A binder for this site on flavodoxin has to cover an exposed, greasy helical surface while accommodating the charged side chains and polar loops around it. Burying hydrocarbon is favorable, but a polar group taken out of water needs a new partner.

The target sequence: MQKEMKTGIIYISKHGTTEKVARIIADKLHPNETQLINLNEEKIKDFETFDRIIIGGSVHMASVHKKTKKLCESHKNILLTKPLGLFLCCMEKDEKSIEQFENAFSEDLRKHATSTALLGYEYHLDKMNFFERALVKNISGVMKSISEIDYDAILRFTNELKEP

The starting minibinder, 79 residues long: EGPSFTLKLSPEETEELLRVLAEEFSEEQRSQFSKIEFDEDGYLNVYTTSGHAYFEPEPLSLEQFLAIAREAKAAMDAQ

All structures and binding changes described here are computed predictions, not experimental observations. Each variant is built from the incumbent, the best design so far, and compared with it.

Initially, the binder's third helix lies against target Phe130, Phe131 and Leu135. Binder Thr48, Ser50 and Gly51 hydrogen-bond to target Glu132, while binder Phe55 rests on target His60, Leu135, Val136 and Ile139.

The first variant swaps serine 4 to alanine, glutamate 56 to aspartate and proline 57 to aspartate. It outperforms the start in silico and becomes the incumbent. Glu56 only grazes target His65, whereas the shorter Asp56 hydrogen-bonds to it. Asp57 replaces an unengaged proline, bonding to the backbone of target Met61 and touching Ser63. Ala4, on the first strand, just brushes target Leu135. The new loop bonds are a plausible cause, though no swap is tested alone.

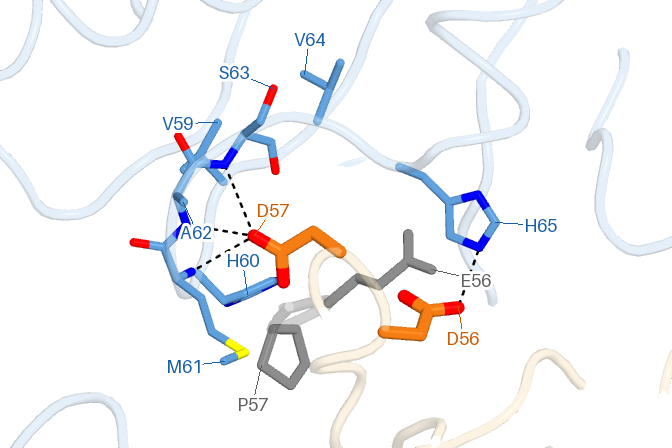
Proline 57 and glutamate 56 to aspartate near target Met61 and His65, with the old binder laid onto the new pose (old side chains gray, new orange, target blue). Dashes in these pictures mark polar contacts in a single prediction; a bond that most other predictions lack is treated as absent in the text.

Swapping aspartate 57 to glutamine is predicted to weaken binding. The longer, neutral side chain gives up target Met61 and Ser63, and neighboring Asp56 loses its bond to target His65. Aspartate apparently fits this loop better.

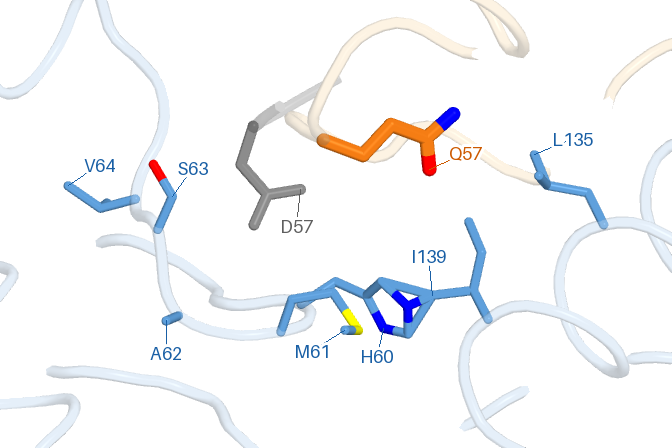
Aspartate 57 to glutamine, with target Met61, Ser63 and Ile139.

Next come threonine 48 to tryptophan, phenylalanine 55 to tryptophan and glutamate 71 to leucine. The variant underperforms severely in silico, yielding no reliable complex. In the incumbent, Thr48 on the third strand bonds to target Glu132, Phe55 occupies the hydrophobic patch, and Glu71 pairs with target Lys137. Added bulk or lost polar partners could be responsible.

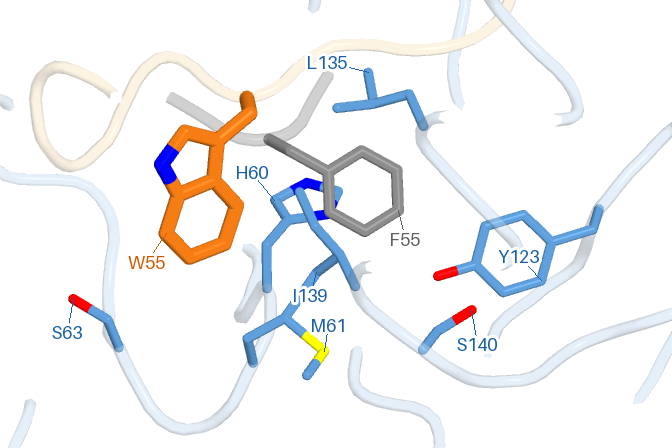
Phenylalanine 55 to tryptophan, with target His60, Tyr123 and Leu135.

Alanine 72 to isoleucine, alone, is predicted to weaken binding greatly, and no trustworthy pose emerges. Ala72 sits on the third helix against target Phe130 and Phe131. Its methyl group probably allows a close approach that a branched side chain blocks.

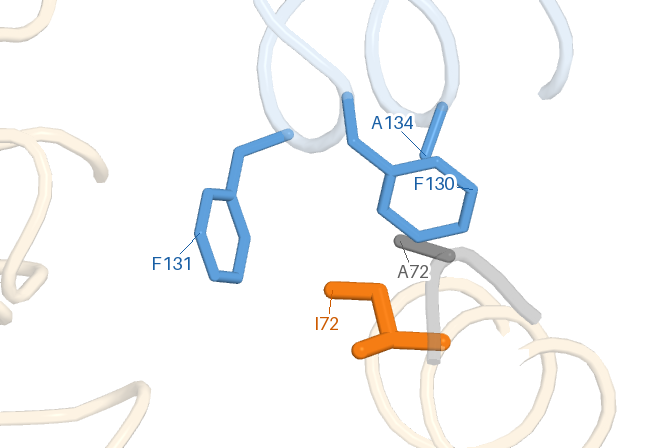
Alanine 72 to isoleucine beside target Phe130 and Phe131.

A variant combining aspartate 41 to arginine, alanine 53 to threonine and phenylalanine 55 to valine underperforms in silico. The binder shifts, and valine retains only target Ile139 from the patch the ring covers. Thr53 loses alanine's contact with target Met128 and its backbone bond to Glu132, while Arg41 gives up a faint contact with target Lys66. These loop swaps seem to remove interactions with little in return.

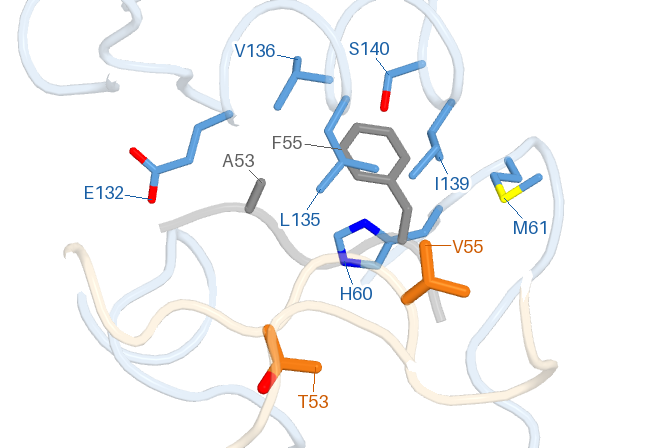
Phenylalanine 55 to valine and alanine 53 to threonine, with target Glu132 and Ile139.

With histidine 52 to lysine, binding is predicted to weaken. Lysine keeps the backbone bond to target Glu132 and lies along Lys127 and Met128, but histidine's bond to the Lys127 backbone disappears. Placing a positive charge beside a target lysine may also cost something.

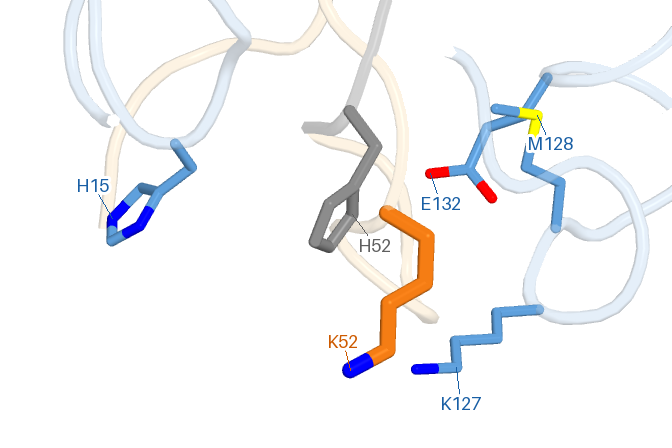
Histidine 52 to lysine near target Lys127, Met128 and Glu132.

Glycine 2 to leucine, phenylalanine 33 to isoleucine and phenylalanine 55 to tyrosine together leave predicted binding about level, so the incumbent stays. Where glycine merely skims target Asn40, Leu2 bonds to it through the backbone and reaches target Ile12, Ser13 and His65. Ile33 still meets target Phe131, and Tyr55 keeps part of the hydrophobic patch. Losses elsewhere, including binder His52's bond to target Lys127, may offset the gains.

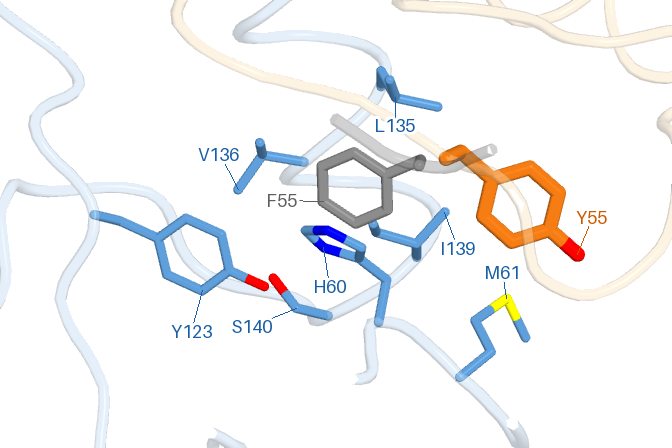
Phenylalanine 55 to tyrosine among target His60, Met61 and Leu135.

Another variant swaps phenylalanine 5 to glutamate, threonine 48 to alanine and alanine 72 to arginine. It is predicted to weaken binding sharply, and the binder cannot be placed with confidence. Charges replace nonpolar groups facing target Leu135, Phe130 and Phe131, and a hydroxyl serving target Glu132 is removed. Crowding at binder position 72 would fit the isoleucine result, but any of these swaps could contribute.

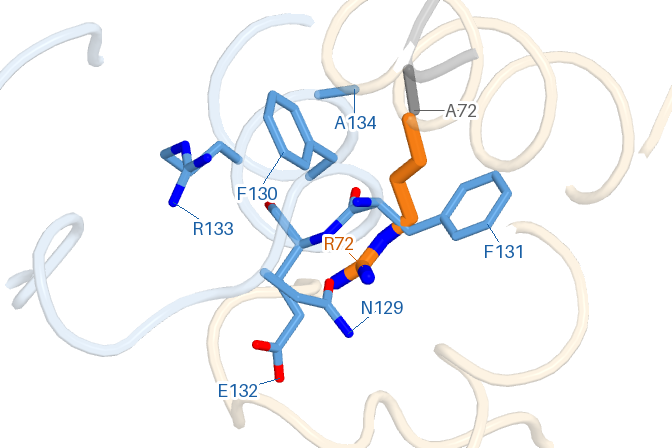
Alanine 72 to arginine, laid onto the earlier design's pose, with target Phe130 and Phe131.

Tyrosine 43 to glutamine, glutamate 71 to glutamine and glutamine 79 to tyrosine jointly underperform in silico. Gln71 preserves the hydrogen bond to target Asn138 but, being neutral, forfeits the salt bridge with Lys137. That is a likely cost, since Tyr43 hardly reaches the target and Tyr79 maintains contact with target Phe130.

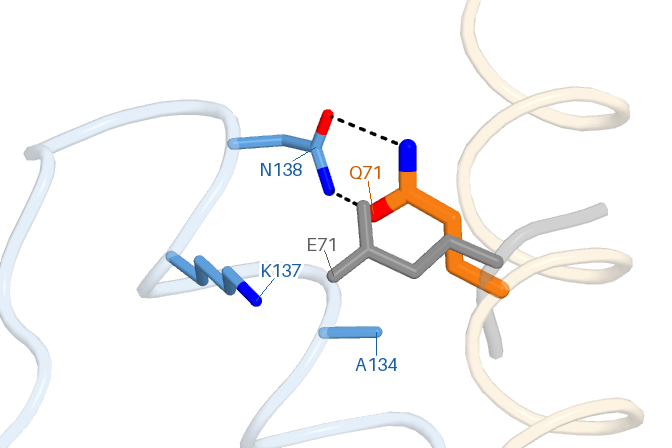
Glutamate 71 to glutamine, with target Lys137 and Asn138.

Swapping glutamate 1 to serine, aspartate 56 to serine and alanine 75 to leucine is predicted to weaken binding. The binder's terminus loses its salt bridge with target Lys14, and Ser56 touches target His60 instead of bonding to His65. Leu75, like alanine, meets target Phe130. The missing carboxylates offer the simplest explanation.

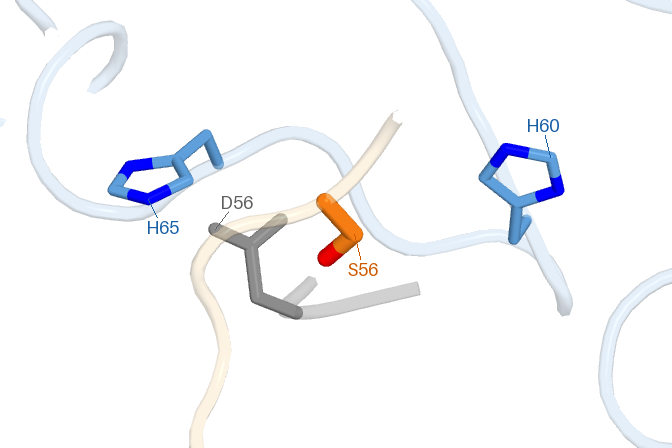
Aspartate 56 to serine, with target His60 and His65.

On its own, alanine 69 to leucine underperforms in silico. Both residues contact target Phe131 from the third helix, but the surroundings rearrange: binder Phe25 leaves that ring as Phe5, Thr48 and Phe65 arrive. The extra volume may disturb the fit, though the contacts give no clear cause.

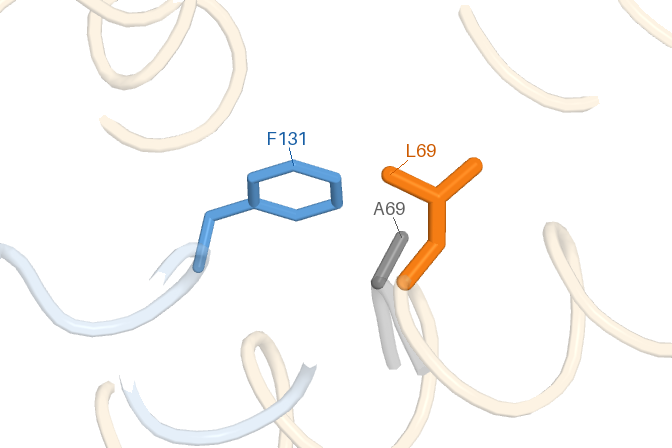
Alanine 69 to leucine beside target Phe131.

Now take glycine 2 to leucine, histidine 52 to phenylalanine and phenylalanine 55 to glutamate. This variant is predicted to strengthen binding and becomes the incumbent. The pose shifts, and the loop residues exchange jobs. Glu55 leaves the hydrophobic patch to bond with target Ser13, Thr18 and Ser58, whose hydroxyls suit a carboxylate. Phe52 moves from histidine's place at target Lys127 to cover Tyr123, Met128, Leu135 and Val136, much of the vacated surface. Leu2 again engages the region around target Asn40, adding a backbone bond to target Lys14. The swaps plausibly cooperate, and none can claim the gain alone.

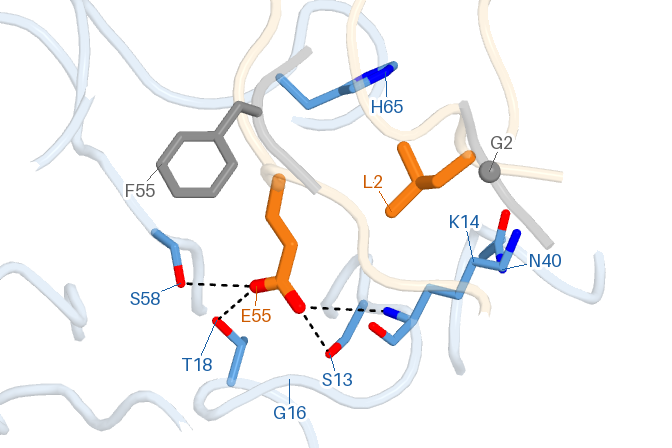
Phenylalanine 55 to glutamate and glycine 2 to leucine near target Ser13, Thr18 and Asn40, with the old binder laid onto the new pose.

Leucine 2 to isoleucine, glutamate 55 to phenylalanine and alanine 75 to glutamate together underperform the new incumbent in silico. Phe55 returns to the hydrophobic patch, abandoning the hydroxyl groups, and Ile2 loses target Lys14 and His65. Glu75 gains a salt bridge with target Lys137, apparently too little to compensate.

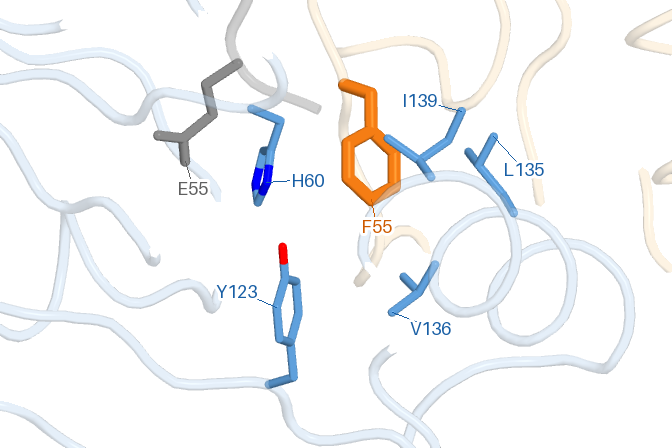
Glutamate 55 to phenylalanine near target His60, Leu135 and Ile139, with the old binder laid onto the new pose.

Serine 50 to glycine outperforms in silico and is carried forward. The serine hydroxyl's bond to target Glu132 goes, while the backbone bond stays. Farther along the loop, binder Glu55 gains bonds to the backbone of target Gly16 and Thr18. Glycine's conformational freedom may let the carboxylate settle more snugly.

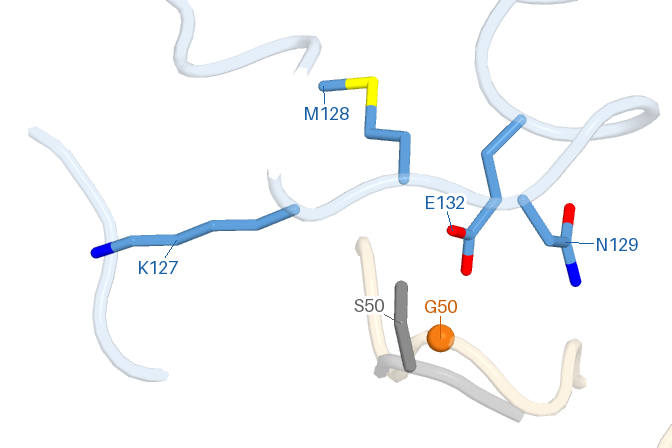
Serine 50 to glycine, with target Asn129 and Glu132.

The combination of leucine 2 to isoleucine, tyrosine 54 to phenylalanine and glutamate 55 to isoleucine is predicted to weaken binding greatly. Ile55 touches target Ile12 and His65 but cannot reproduce glutamate's hydrogen bonds. Phe54 stays on the hydrophobic patch without tyrosine's bond to target Ser140, and Ile2 again loses target Lys14 and His65. Stripping out polar anchors probably accounts for much of the decline.

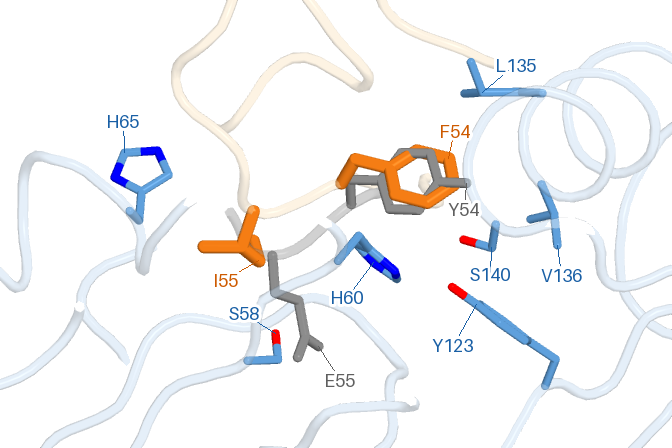
Glutamate 55 to isoleucine and tyrosine 54 to phenylalanine, with target Ser58, His65 and Ser140.

The best design overall is the Gly50 variant, which also carries Leu2, Ala4, Phe52, Glu55, Asp56 and Asp57. It far outperforms the start in silico, with a confidently predicted interface.

Its sequence: ELPAFTLKLSPEETEELLRVLAEEFSEEQRSQFSKIEFDEDGYLNVYTTGGFAYEDDEPLSLEQFLAIAREAKAAMDAQ

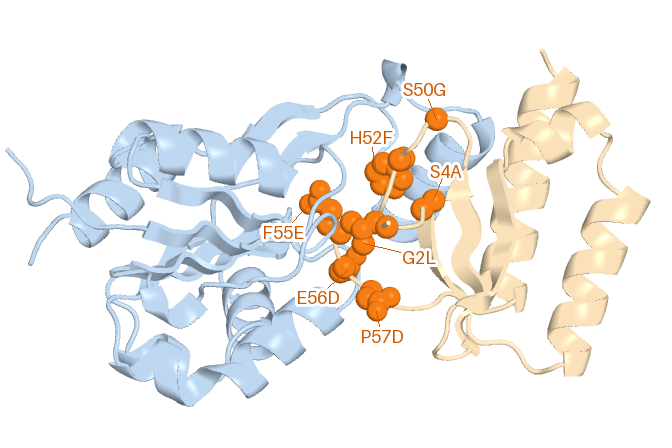
The final complex, with the target pale blue, the binder pale orange and side chains that differ from the start as orange spheres.

Against this target, the predictions favor a binder loop that combines aromatic cover with polar anchoring. Phe52 and Tyr54 cover the patch around target Tyr123 and Leu135, while Glu55 offers a carboxylate to target Ser13, Gly16, Thr18 and Ser58. Glycine suits position 50, where the binder's backbone holds target Glu132. Short acidic residues suit 56 and 57: in the final pose, Asp56 bonds to the backbone of target His60 and Met61, and Asp57 lies against target His65 and Lys66.

On the third helix, the predictions favor small side chains at 69 and especially 72, facing the target's phenylalanines. Evidence from combined swaps also supports Leu2, and glutamates at 1 and 71 opposite target Lys14 and Lys137. The changes to avoid are bulk at 69 or 72, lysine at 52, glutamine at 57, and trading the hydrogen bonds of Glu55 for hydrophobic contact.